User: Which surface of the target, a DUF2019 domain-containing protein from Bacillaceae, does this nanobody cover?

Target: MDERVNKFKEIAKKRWEYLNNDDSTKGNKYYDELLSIAKDLHSENKLHELCVLLENENIGVQFESASKLLTLSIDKVVKTLETITEKKGTLPFSAKMTLRQWRAGNLKF

Starting nanobody: QVQLQESGGGLVQPGGSLRLSCAASGFTFSENAMYWVRQAPEKGLEWVSTILGGDDSTYYKDSVKGRFTVSRDNAKNTLYLQMNSLKPEDAAQYYCATEVFAGLGMKFYRGQGTQVTVSS

The predicted pose of the binder on its target:
Amino acid sequence: MDERVNKFKEIAKKRWEYLNNDDSTKGNKYYDELLSIAKDLHSENKLHELCVLLENENIGVQFESASKLLTLSIDKVVKTLETITEKKGTLPFSAKMTLRQWRAGNLKF
Amino acid sequence: QVQLQESGGGLVQPGGSLRLSCAASGFTFSENAMYWVRQAPEKGLEWVSTILGGDDSTYYKDSVKGRFTVSRDNAKNTLYLQMNSLKPEDAAQYYCATEVFAGLGMKFYRGQGTQVTVSS
């Protein structure tokens, strides 16, 4: 397993800690780091290695990994996001809008 | 750049009404989810209401359902929260927020807020 998968996990945890504590500036900076890792894995044909994170106990990790994996059109990824849409809080709406953008063809590397 | 500016807060007696506005710019307003969140002293940030992009589906925290109505005017890029039957527990700094699509995910933005005070 590529070491960047664990780094992605830790950054996703931090992003959602900051977002939940009203620090969208740092949350957005961590988004840029997550995207950079995903792009590097994608360019090396290793993006699928994020799939281990779909079952992580942290729902923010589930969301961030699923949103990057959608470009691979894997059924498990869509189901992960659909499950998140049924939870409480604001993250379900993030999942709903992400699925909508993906179905419209707007999620691309 | 994304900008959000809330207005319409003030002092109201219990049972009264207020209408909050949020002027938005720097993104495609009608296509993005918009949120109202609030923060009372010594409490964390609390989600109040959501209006989704596209179909304008609305969602509410249980304690405000039936009393608050979220809406928006896409021609004016303005989000609204109509607050009726206000209670002391509704007193808080109210913020509008949005998620703006940024490739493979979303970035979050929040305004500076407007104060709602409910006192007898």

Expert: A mostly helical one. CDR1, CDR2 and the nearby framework gather around target Phe93, while CDR3 reaches from target Trp16 past Tyr31 to the C-terminal loop. Numbering is sequential along each chain, not by an antibody scheme. All structures and outcomes here are computed, not measured. Each mutant is compared with the template, the best design so far.

User: If Gly105 to Tyr is the only change to the nanobody, does binding stay the same?

Expert: No, predicted binding falls sharply. Glycine's backbone hydrogen bond to target Tyr31 gives way to packing against Tyr31 and Leu35, and binder Ala102 also loses its bond to Tyr31. The ring probably displaces the loop.

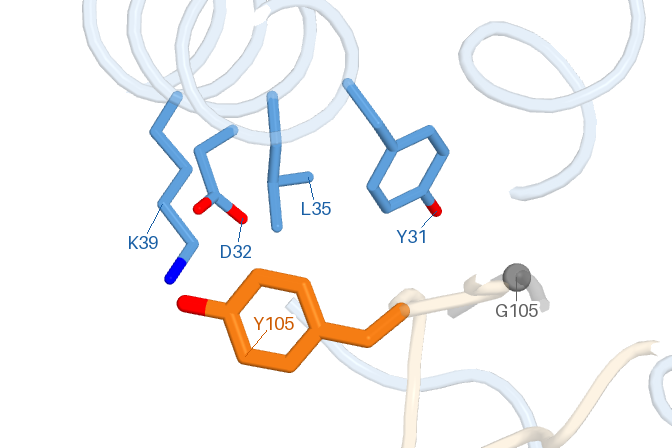
Gly105 to Tyr, with the old residue gray, the new orange, and target Tyr31, Asp32, Leu35 and Lys39 blue. These views use one predicted model apiece and draw its polar contacts as dashes; the discussion ignores those that don't recur across predictions.

User: Do Leu104 to Phe and Phe108 to Met together weaken or strengthen the grip?

Expert: Neither, the modelled grip is essentially unchanged, so the template stays. Binder Phe104 adds contacts with target Ser67 and Thr71, while Met108 keeps target Leu19 and Asn28 but loses Trp16 and Ser24.

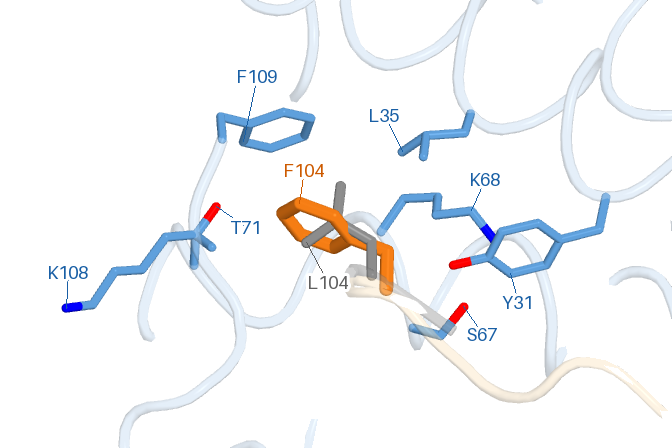
Leu104 to Phe among target Ser67, Lys68, Thr71 and Phe109.

User: Does Phe108 to Tyr make a weaker binder?

Expert: No, predicted binding is about level, and phenylalanine stays. Like methionine, tyrosine leaves target Trp16 but still rests on Leu19 and bonds to Asn28 through its backbone, suggesting that the Trp16 contact is dispensable.

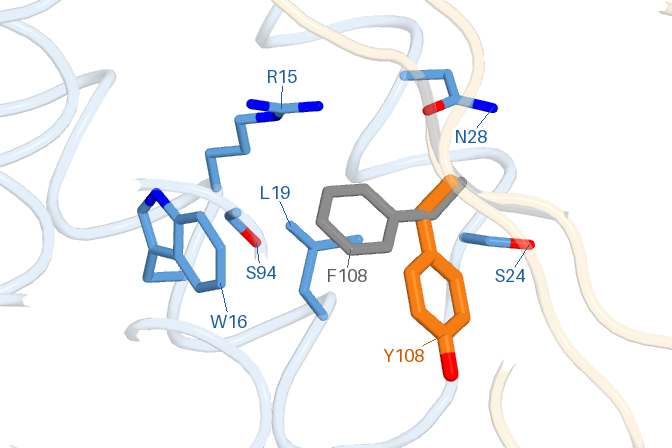
Phe108 to Tyr beside target Trp16, Leu19, Ser24 and Asn28.

User: Is Gly53 to Lys with Glu99 to Leu a favourable change?

Expert: No, it is predicted to be very unfavourable. In the template, binder Gly53 hydrogen-bonds through its backbone to target Arg100, and Glu99 bonds to target Ser94. The mutant cannot be placed reliably, so its contacts are unknown, and neither mutation can be singled out.

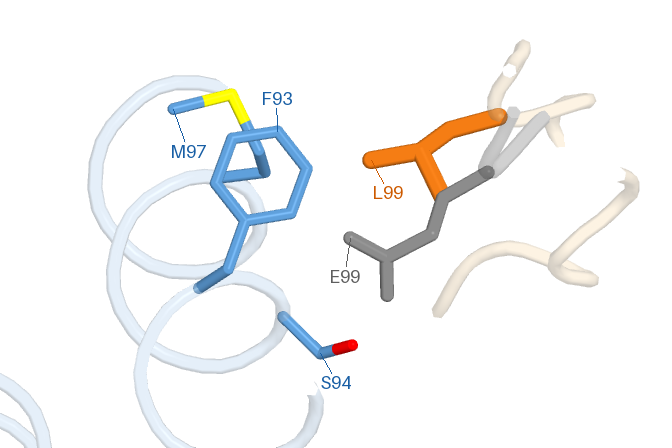
Glu99 to Leu near target Phe93, Ser94 and Met97.

User: With Gly103 to Thr alone, does binding remain the same?

Expert: Yes, roughly, in the prediction, so glycine stays. It only grazes the target, whereas threonine meets target Leu35 and makes a backbone bond to Tyr31. Binder Ala102 and Leu104 lose their own bonds to that tyrosine, perhaps cancelling the gain.

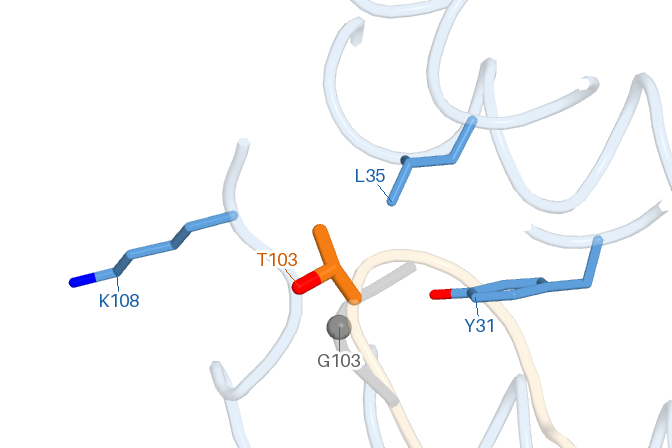
Gly103 to Thr with target Tyr31, Leu35 and Lys108.

User: Do Ala102 to Met and Tyr109 to Leu loosen or tighten the grip?

Expert: They loosen the predicted grip. Binder position 102 keeps its backbone bond to target Tyr31, and 109 remains at the fringe. Elsewhere, binder Leu52 leaves target Phe93, among other shifts. The two mutations' effects cannot be separated.

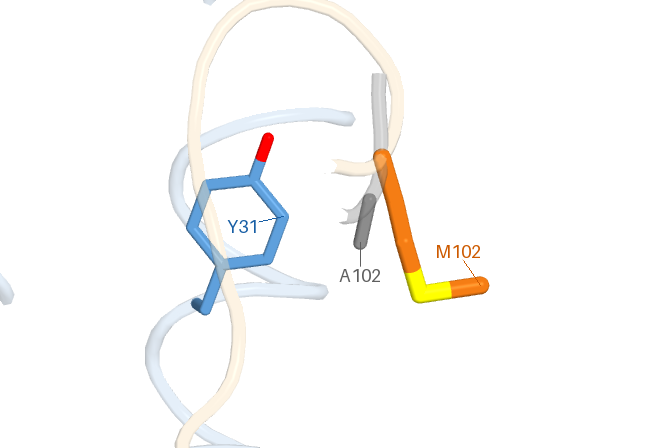
Ala102 to Met beside target Tyr31.

User: Do Gly54 to Glu and Gly105 to Val make a weaker binder?

Expert: Yes, a far weaker one is predicted. Binder position 54 has no lasting contact either way. Val105 keeps the backbone bond to target Tyr31 but also presses against Tyr31 and Leu35. Crowding is plausible, though this pair cannot establish it.

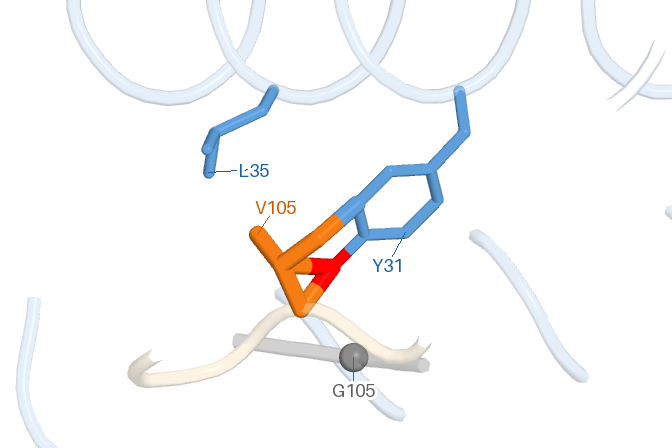
Gly105 to Val beside target Tyr31 and Leu35.

User: Is Ala102 to Glu favourable?

Expert: Yes, predicted binding improves, and this mutant becomes the template. The backbone bond to target Tyr31 persists, although the new negative charge lies near target Asp32. Binder Met106 gains target Phe63, and Phe101 gains target Met97 and Thr98. That Phe101 shift also appears in poorer mutants, so the contacts do not clearly explain the gain.

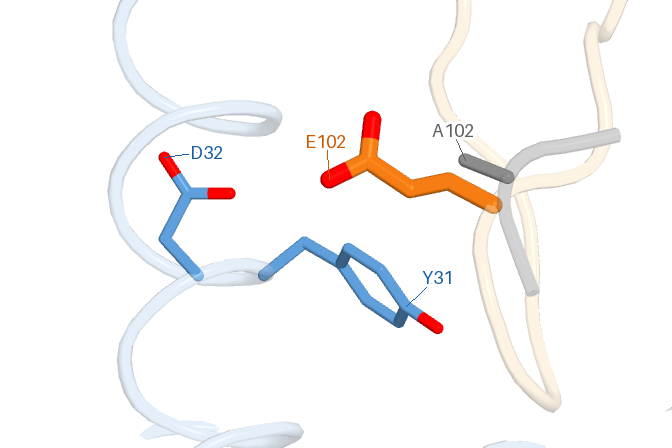
Ala102 to Glu near target Tyr31 and Asp32.

User: If Tyr109 to Ile is the only difference from this template, is binding the same?

Expert: No, it is expected to decrease. Tyrosine brushes target Ser24 and Asn28, while isoleucine makes no lasting contact. The binder even gains contacts elsewhere, leaving the decline unexplained.

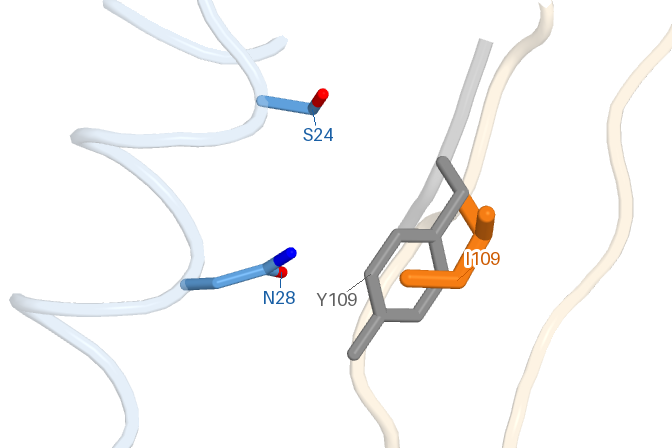
Tyr109 to Ile with target Ser24 and Asn28.

User: Do Glu31 to Met and Thr50 to Tyr weaken or strengthen the grip?

Expert: They strengthen the computed grip, and both enter the template. In CDR1, Glu31 hardly reaches the target, whereas Met31 makes a backbone bond to target Gln101 and lies against Asn106. In CDR2, Tyr50 touches target Phe93 as threonine does, but binder Tyr35 and Leu52 lose that ring. This comparison alone cannot divide the credit.

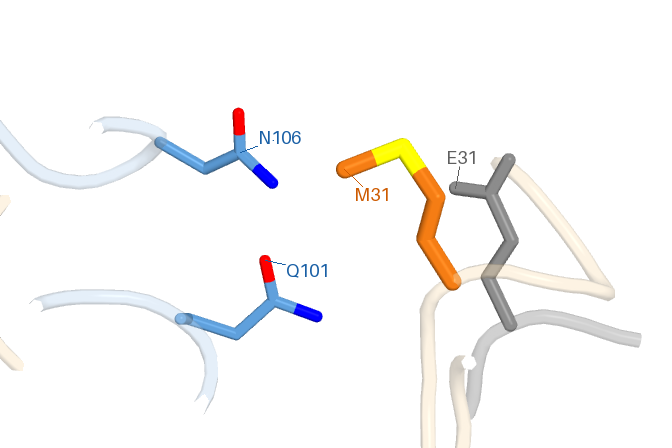
Glu31 to Met beside target Gln101 and Asn106.

User: Do Leu104 to Asn and Phe108 to Trp make a weaker binder?

Expert: Yes, much weaker by prediction, with no trustworthy bound arrangement. In the template, Leu104 nestles among target Trp102, Leu107 and Phe109, and Phe108 lies against target Arg15, Trp16 and Leu19. Either polarity at the first site or bulk at the second could be responsible.

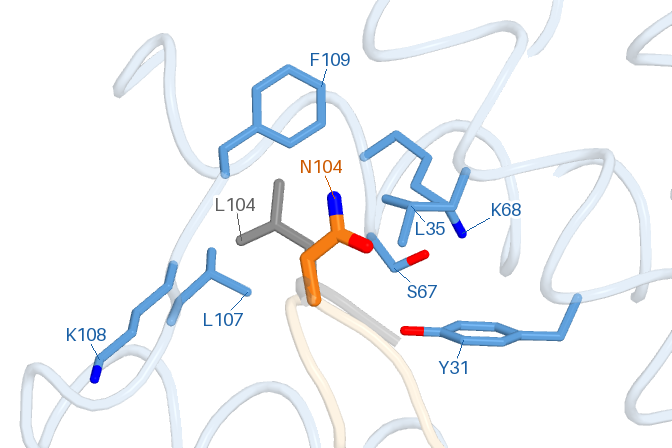
Leu104 to Asn among target Lys68, Leu107, Lys108 and Phe109.

User: Is Gly103 to Pro favourable?

Expert: No, it is strongly unfavourable in the model. Proline gains a backbone bond to target Tyr31, but binder Met31 and Ala33 lose target Gln101 and Met97, respectively. Its rigid backbone may reshape CDR3 and shift the nanobody.

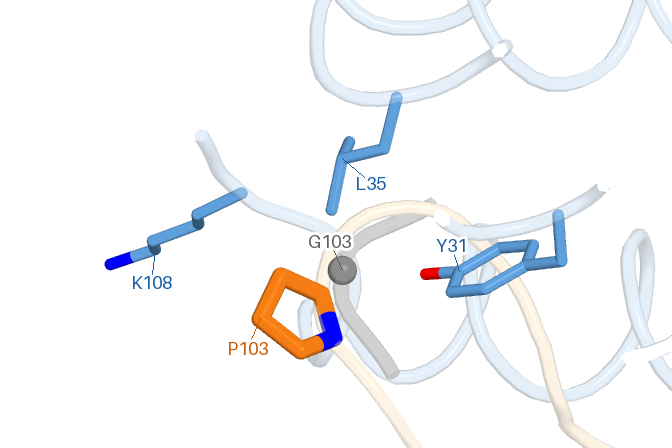
Gly103 to Pro with target Tyr31, Leu35 and Lys108.

User: With Gly103 to Tyr instead, does binding match the template's?

Expert: No, predicted binding drops steeply. Tyrosine settles against target Leu35, Lys108 and Phe109, but binder Trp47 and Tyr59 come off target Phe93. Since the smaller threonine is tolerated in an earlier template, the ring's bulk may be tilting the binder.

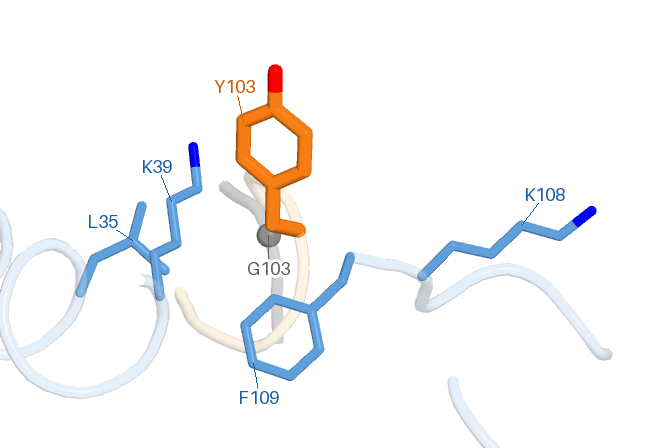
Gly103 to Tyr near target Leu35, Lys39, Lys108 and Phe109.

User: Does Leu104 to Phe by itself weaken or strengthen the grip?

Expert: Neither, the predicted grip is about the same, and leucine stays. Phenylalanine keeps leucine's partners and adds target Ser67 and Leu70, while binder Arg110 loses its salt bridge to target Asp22. The site seems to accept either hydrophobic side chain.

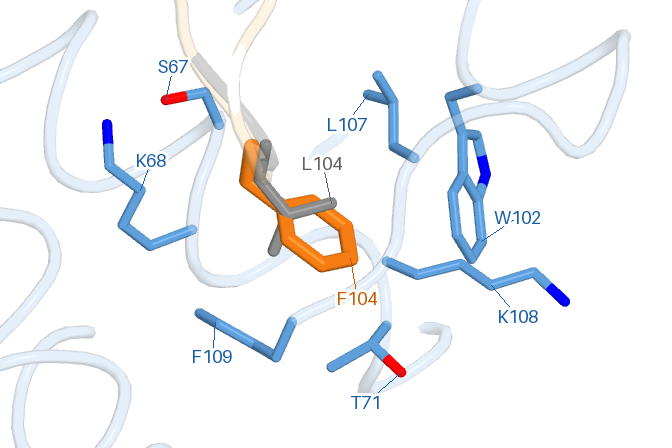
Leu104 to Phe among target Ser67, Thr71, Trp102 and Phe109.

User: Does changing Tyr50 back to Thr make a weaker binder?

Expert: No, a stronger one is predicted, and it becomes the template. Threonine still touches target Phe93, and binder Tyr35 and Leu52 return to that ring, probably because they have room. This points to Met31 as the source of the earlier pair's gain.

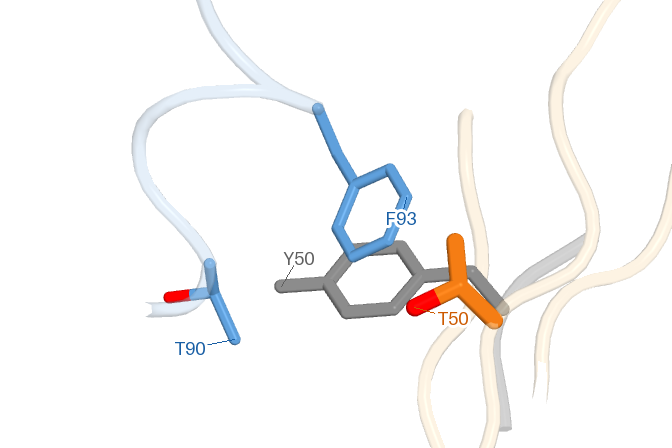
Tyr50 to Thr beside target Thr90 and Phe93.

User: Is Ala33 to Tyr favourable?

Expert: No, it is computed to be highly unfavourable. This CDR1 alanine touches target Met97, and tyrosine reaches Phe93 too. However, binder Asp55 loses its salt bridge to target Arg100, and Met31 its bond to target Gln101, suggesting that the ring wedges its neighbours away.

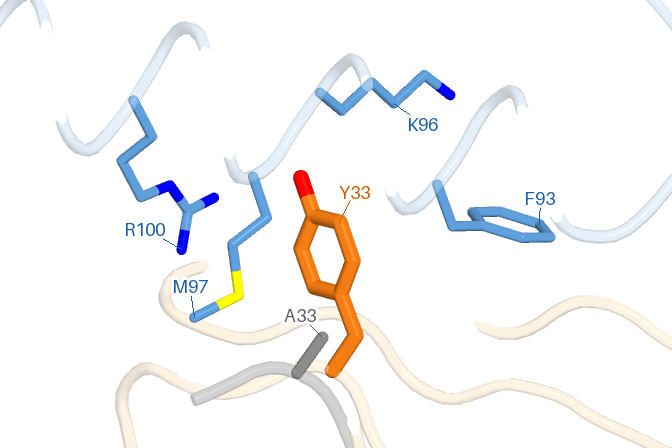
Ala33 to Tyr near target Phe93, Lys96, Met97 and Arg100.

User: If Gly105 to Val is the only mutation, does binding hold steady?

Expert: No, predicted binding decreases greatly. Valine contacts target Tyr31, Leu35 and Lys68 but loses glycine's backbone bond, and binder Leu104 slips off target Thr71 and Trp102. Every mutant with a side chain at 105 fares badly, even when that bond survives, so space is the likelier constraint.

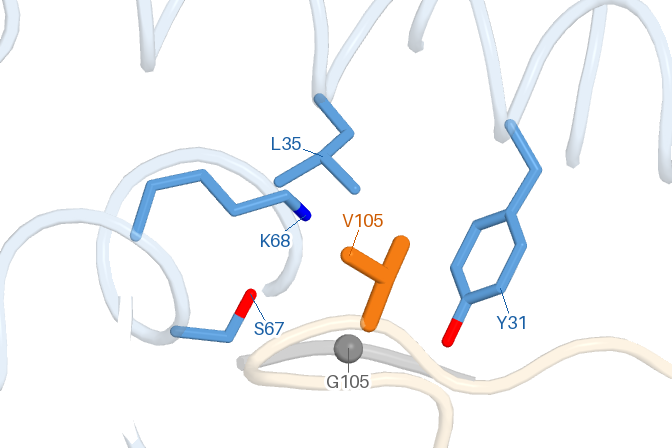
Gly105 to Val with target Tyr31, Leu35, Ser67 and Lys68.

User: Which design ranks highest overall?

Expert: The one carrying Glu31 to Met and Ala102 to Glu. Its predicted binding is far better than the start's, and its interface is modelled with confidence.

Final nanobody: QVQLQESGGGLVQPGGSLRLSCAASGFTFSMNAMYWVRQAPEKGLEWVSTILGGDDSTYYKDSVKGRFTVSRDNAKNTLYLQMNSLKPEDAAQYYCATEVFEGLGMKFYRGQGTQVTVSS

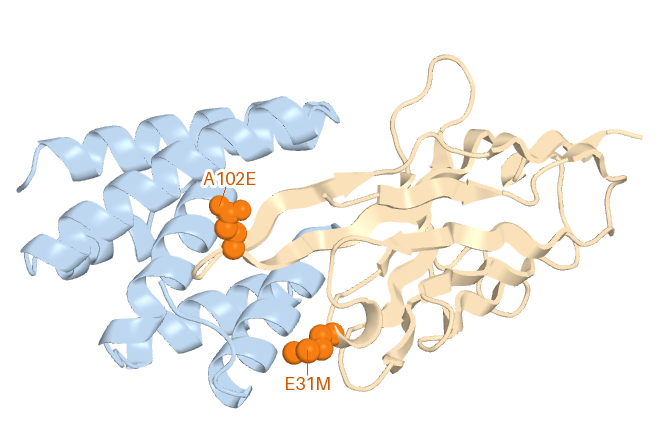
The final complex, with the target pale blue, the binder pale orange, and the changed side chains Met31 and Glu102 as orange spheres.

User: What does this target want from a binder?

Expert: Around target Phe93, the predictions favour a cradle of binder Tyr35, Trp47, Leu52 and Tyr59, with small residues at 33 and 50. Binder Asp55, Glu99 and Lys107 supply polar links to target Arg100, Ser94 and Asp32, respectively, though none is varied alone.

In the binder, they favour methionine at 31, glutamate at 102, leucine or phenylalanine at 104, glycine at 105 and tyrosine at 109. Position 103 accepts glycine or threonine, and 108 accepts phenylalanine or tyrosine against target Leu19.

They argue against tyrosine at binder positions 33, 50 and 103, proline at 103, bulk at 105 and isoleucine at 109. On this surface, a larger side chain often gains local contacts while costing others across the interface.